A tryptophan in a surface loop, flanked by a glutamine and a nearby methionine, marks this site on GALT6, a hydroxyproline O-galactosyltransferase from Arabidopsis thaliana. The binder is a 123-residue nanobody, numbered sequentially rather than by an antibody scheme.

Target sequence: NIMELPCGLTLGSHITVVGKPRAAHSEKDPKISMLKEGDEAVKVSQFKLELQGLKAVEGEEPPRILHLNPRLKGDWSGKPVIEQNTCYRMQWGSAQRCEGWRSRDDEETVDGQVKCEKWARDDSITSKEEESSKAASWWLSRLIGRSKKVTVEWPFPFTVDKLFVLTLSAGLEGYHVSVDGKHVTSFPYRTGFTLEDATGLTINGDIDVHSVFAG

Starting nanobody: QLQLQESGPGLVKPSETLSLTCTVSGGSISSGGYYWGWIRQPPGKGLEWIGHIDYSGSTYYNPSLENRVTISVDTSKNQFSLKLSSVTAADTAVYYCARTRYDSWNEVLFDYRGQGTLVTVSS

That tryptophan is the target's Trp92. In the binder's CDR3 loop, Leu109 rests against it, while Phe110 forms backbone hydrogen bonds with it and Met90. Binder Trp105 lies over target Gln46, Phe47 and Lys48, and binder Glu107 makes salt bridges to Lys48 and Arg64. All structures and binding effects here are computed and would need experimental confirmation.

Does the S104N/Y112H variant bind better or worse than the starting design? Neither; it is predicted to be about the same. In CDR3, Asn104 trades serine's hydrogen bond to target Gln46 for bonds to Glu27 and the backbone of Lys31 and Ile32. Binder residue 112 only grazes target Gln91 either way. The start remains the parent sequence, the best design so far.

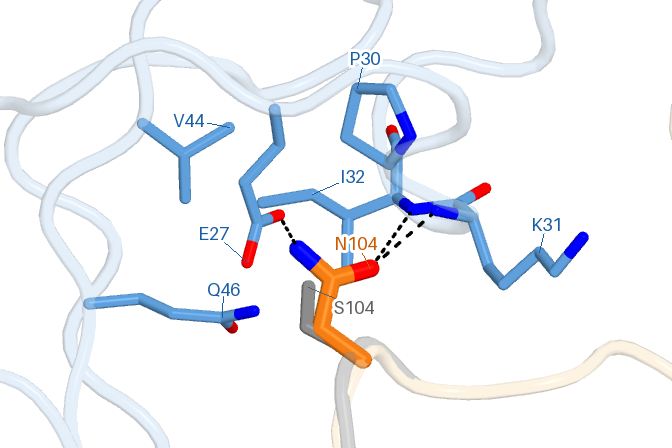
S104N, with the old side chain gray, the new one orange, and target residues including Glu27 and Gln46 blue. Dashes in these pictures mark polar contacts in a single prediction; the discussion ignores those that don't recur across predictions.

What happens when the binder carries Y35T/D111M? Predicted binding deteriorates sharply. Tyr35 in CDR1 only brushes target Lys31, and Asp111 in CDR3 only brushes Gln91 and Trp92, yet the variant cannot be placed reliably on the target. Such light contacts do not explain the loss.

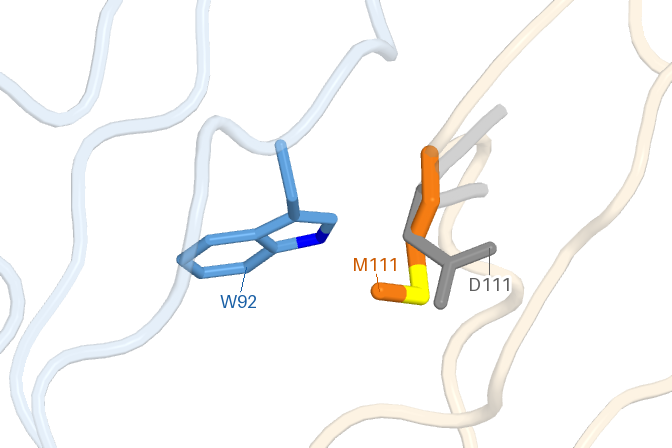
D111M beside target Trp92.

Is binding tighter, looser or the same with T100G/Y102F? The same, by prediction. Binder residue 100 makes no lasting target contact in either form, and Phe102 leans on target Lys31 as tyrosine does, suggesting that the hydroxyl is dispensable.

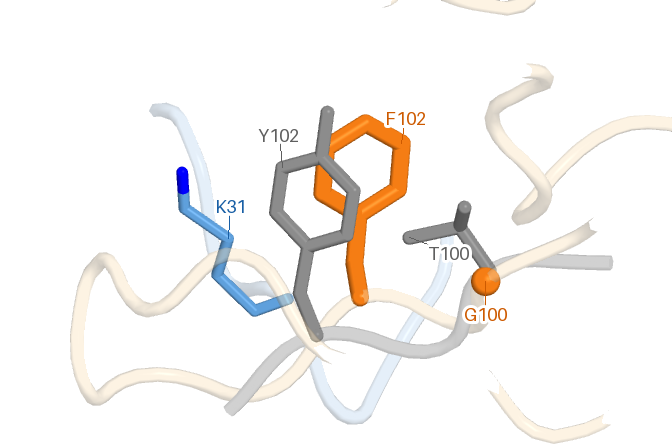
T100G and Y102F, with target Lys31.

Suppose S58D/T100G is introduced: what happens to binding? It is expected to improve slightly, and this becomes the parent sequence. Neither position holds the target before or after. Elsewhere, binder Ile39 gains contact with target Met90, and binder Arg101 no longer sits near the like-charged target Arg71. Reduced repulsion may help, but neither mutation can be credited alone.

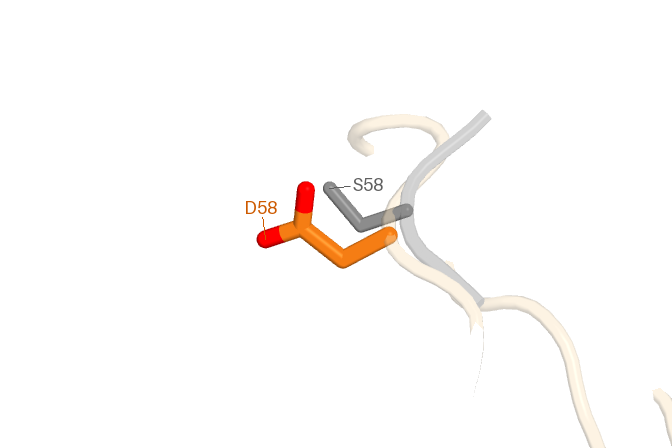
S58D, with the old binder laid onto the new pose and no target residue close enough to draw.

Would D58S/G100Q bind better or worse than this parent? Far worse, in the prediction, with no dependable bound arrangement. Neither parent residue has a steady target contact. Since Ser58 merely restores the starting residue, Gln100 is the likely cause, perhaps by crowding the base of CDR3 where threonine and glycine fit.

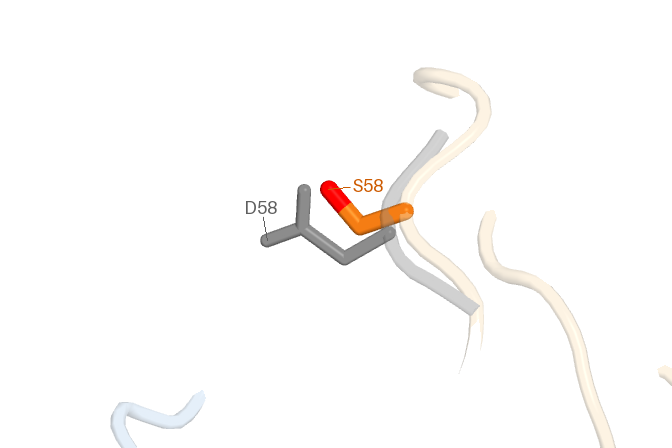
D58S, with the old binder overlaid on the new pose and no target residue nearby.

How does binding respond to F110W alone? Computed binding deteriorates severely, and the binder's placement becomes uncertain. Phe110 sits against target Met90 while its backbone pairs with Met90 and Trp92. The larger indole probably cannot fit without disturbing that pairing.

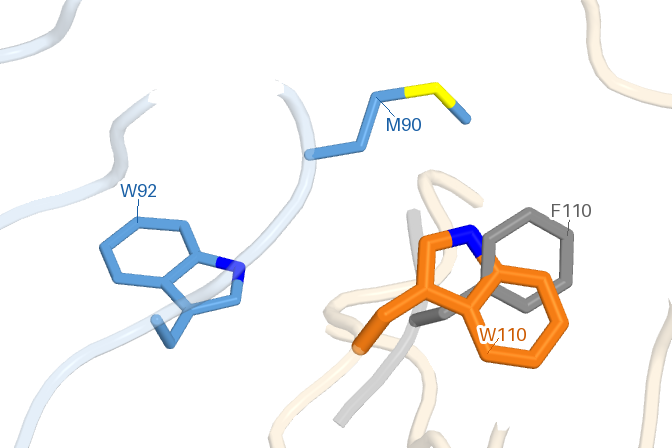
F110W beside target Met90 and Trp92.

What is the verdict on D58S/S104E? Much looser, by prediction, with no trustworthy model of the complex. Ser58 is tolerated in earlier variants, so suspicion falls on replacing Ser104, which hydrogen-bonds to target Gln46. A glutamate there might be repelled by the target's Glu27 and Asp29.

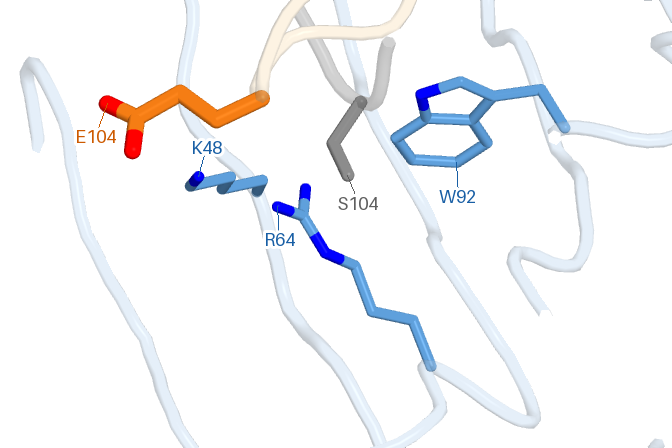
S104E, with the old binder laid onto the new pose, and target Lys48, Arg64 and Trp92.

If H52S/D58S is introduced, what follows? Binding is predicted to improve, and both mutations carry forward. These CDR2 positions lack steady target contacts before and after, so the contacts offer no explanation. The smaller residue at 52 may help indirectly, though it is not tested alone.

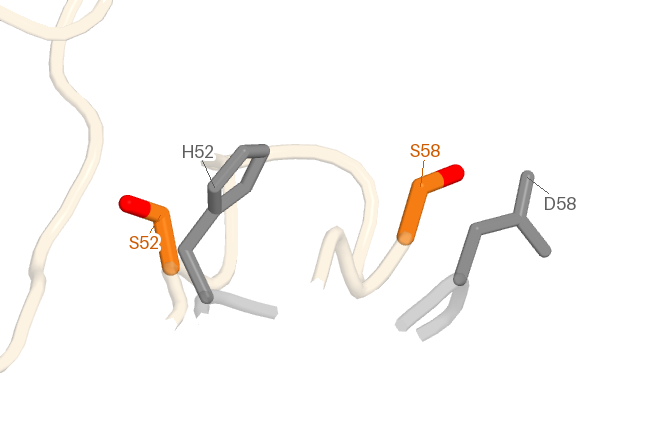
H52S and D58S, with no target residue close enough to draw.

Does S52H/S58Y bind better or worse? Far worse, as modelled, and no reliable pose emerges. Two serines with no steady hold on the target give way to rings. His52 is present in earlier designs that dock, so the bulky Tyr58, alone or together with it, is the likelier problem.

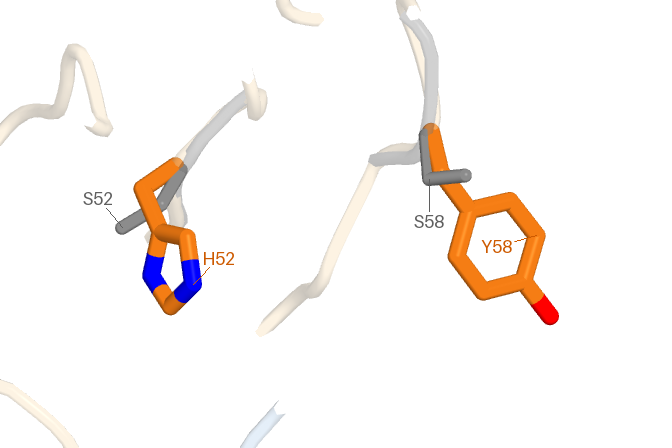
S52H and S58Y, with the old binder overlaid on the new pose and no target residue nearby.

What becomes of binding with S52H/R101W? It is expected to deteriorate greatly. Binder residue 52 still makes no steady contact, and Trp101 touches target Met34 just as arginine does. The contacts leave this loss unexplained, and either mutation could contribute.

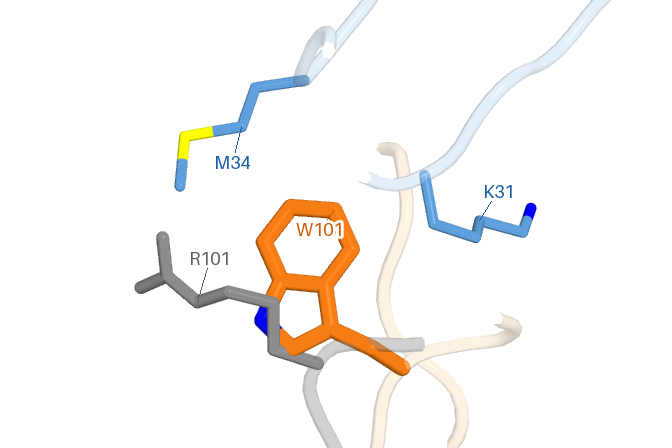
R101W with target Lys31 and Met34.

Tighter, looser or the same for G32R/G33H/S104L? Tighter, by prediction, and all three enter the parent sequence. The new CDR1 residues make no steady target contact. Leu104 hydrogen-bonds to target Gln46 through its backbone and adds packing against Gln46, Arg71 and Gly74, while binder Trp105 gains hydrogen bonds to Gln46 and Asn69. Fuller packing is a plausible cause, though the mutations are not separated.

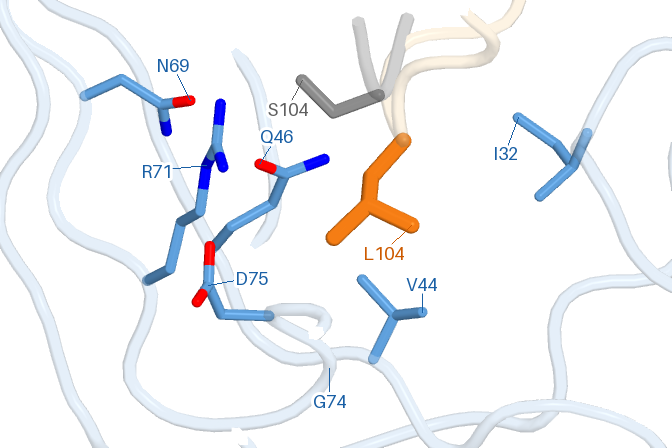
S104L among target residues including Gln46, Asn69, Arg71 and Gly74.

Suppose this parent takes on H33S/S52H/L104H: what changes? Probably little in predicted binding. His104 leaves leucine's partners for target Glu27, Ile32 and Val44, Ser33 grazes target Met34, and His52 has no steady contact. Binder Trp105 loses target Asn69 while binder Arg113 gains a hydrogen bond to Gln91, so gains and losses may cancel.

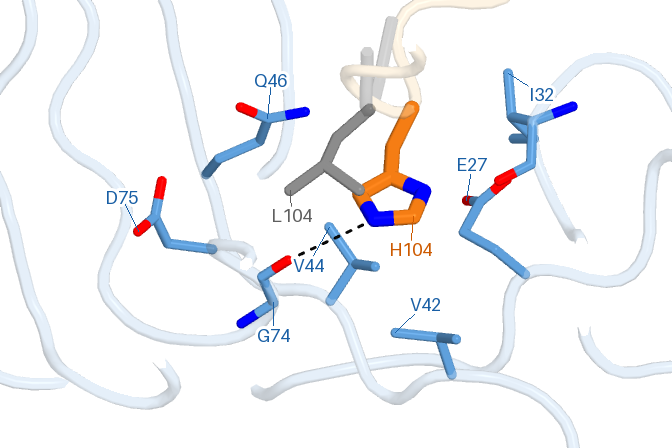
L104H with target residues including Glu27, Ile32, Val44 and Gln46.

Is Y112S better or worse than the parent sequence? Neither; modelled binding is about the same. Serine, like tyrosine, only skims target Gln91, so the ring seems to add little.

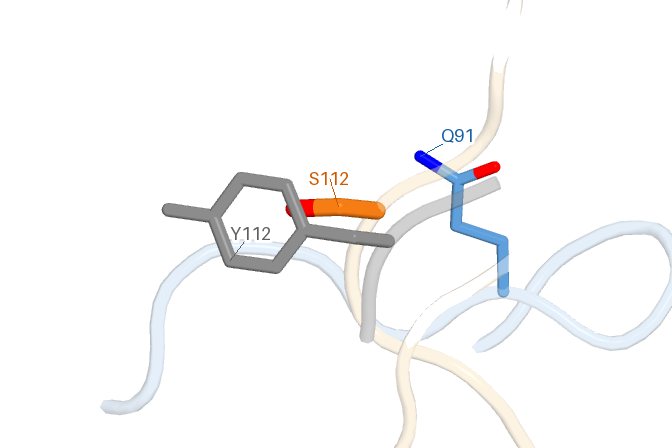
Y112S beside target Gln91.

What happens with H33S/L104F/N106Q? Predicted binding stays level. Phe104 shifts to target Glu27, Lys31, Val42 and Val44. Gln106 hydrogen-bonds to target Glu27, whereas asparagine bonds to Asp29, and binder residue 33 remains without steady contact. Binder Phe110 loses its packing against target Met90, which may offset any gain.

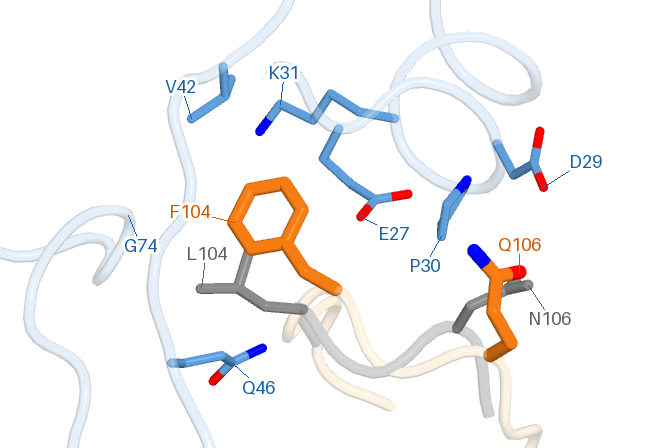
L104F and N106Q with target residues including Glu27, Asp29, Lys31 and Val42.

Does L104T/N106K make binding tighter, looser or no different? Looser, according to the prediction. Thr104 hydrogen-bonds to target Gln46 and touches Ile32 and Val44, while Lys106 forms salt bridges with target Glu27 and Asp29. However, binder Ile39, Tyr102 and Trp105 lose packing against target Met90, Lys31 and Asn69, respectively. Surface salt bridges compete with water and may not repay those losses.

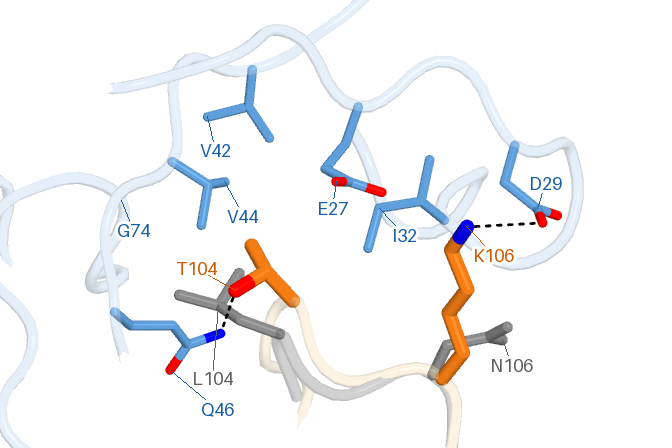
L104T and N106K with target residues including Glu27, Asp29 and Gln46.

What if L104F is introduced by itself? Binding is expected to improve slightly, and the mutation is kept. The ring gives up leucine's contacts to spread across target Glu27, Asp29, Ile32, Val42 and Val44, and the backbone of binder Asp103 takes over the bond to Gln46. Covering this partly hydrophobic patch appears to outweigh binder Trp105's loss of target Asn69.

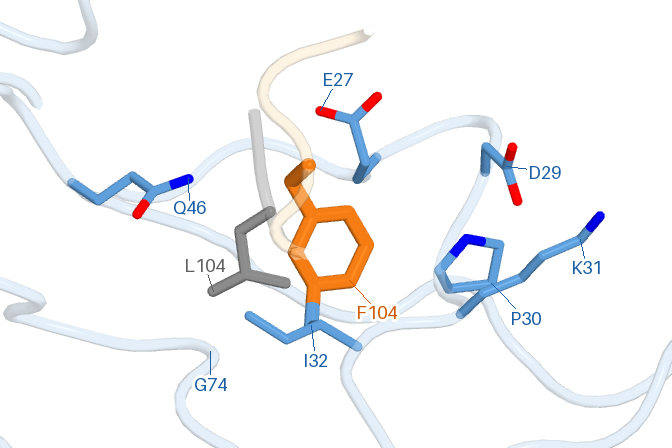
L104F with target residues including Glu27, Asp29, Ile32 and Gln46.

Would D103Y/F104H bind better or worse? Worse; computed binding drops. Tyr103 loses the bond to target Gln46, instead bonding through its backbone to Lys31 and Arg71 and resting on Glu83 and Trp92. His104 leaves the Ile32 patch for target Lys48, Arg64, His67 and Trp92. The loop seems to rearrange, and its new contacts apparently do not replace the old ones.

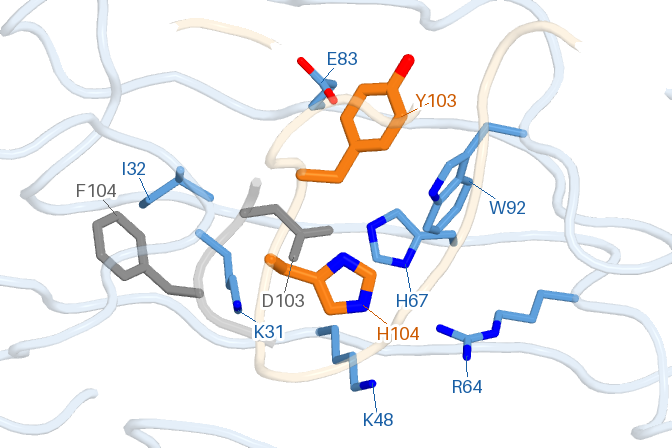
D103Y and F104H with target residues including Lys31, Lys48, Arg64 and Trp92.

The best design overall therefore carries G32R/G33H/H52S/T100G/S104F. It is predicted to bind far better than the start, with a confidently modelled interface.

Final sequence: QLQLQESGPGLVKPSETLSLTCTVSGGSISSRHYYWGWIRQPPGKGLEWIGSIDYSGSTYYNPSLENRVTISVDTSKNQFSLKLSSVTAADTAVYYCARGRYDFWNEVLFDYRGQGTLVTVSS

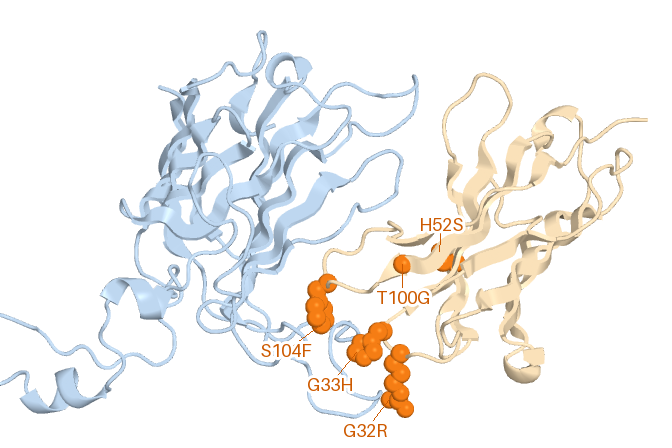
The final complex, with the target pale blue, the binder pale orange and the side chains that differ from the start as orange spheres.

Against this target, the predictions favor an interface carried by CDR3. Its constant features are Trp105 over the target's Gln46 to Lys48 strand, acidic Glu107 facing Lys48 and Arg64, and hydrophobic Leu109 and Phe110 along Met90 and Trp92. The binder's framework adds Ile39 and Trp49 against target Met90, and Gln41 and Leu47 against Arg89.

At binder position 104, the predictions favor phenylalanine narrowly over leucine. They accept tyrosine or phenylalanine at 102 and are indifferent to the changes tried at 112. Small residues at 52 and 100, along with Arg32 and His33, accompany predicted gains without being isolated. The clearest things to avoid are tryptophan at 110 and glutamine at 100. Glu104, Tyr58 and Trp101 are suspect from paired mutations, as are the combinations Y35T/D111M, L104T/N106K and D103Y/F104H, in the latter two of which new polar contacts come at the expense of existing packing.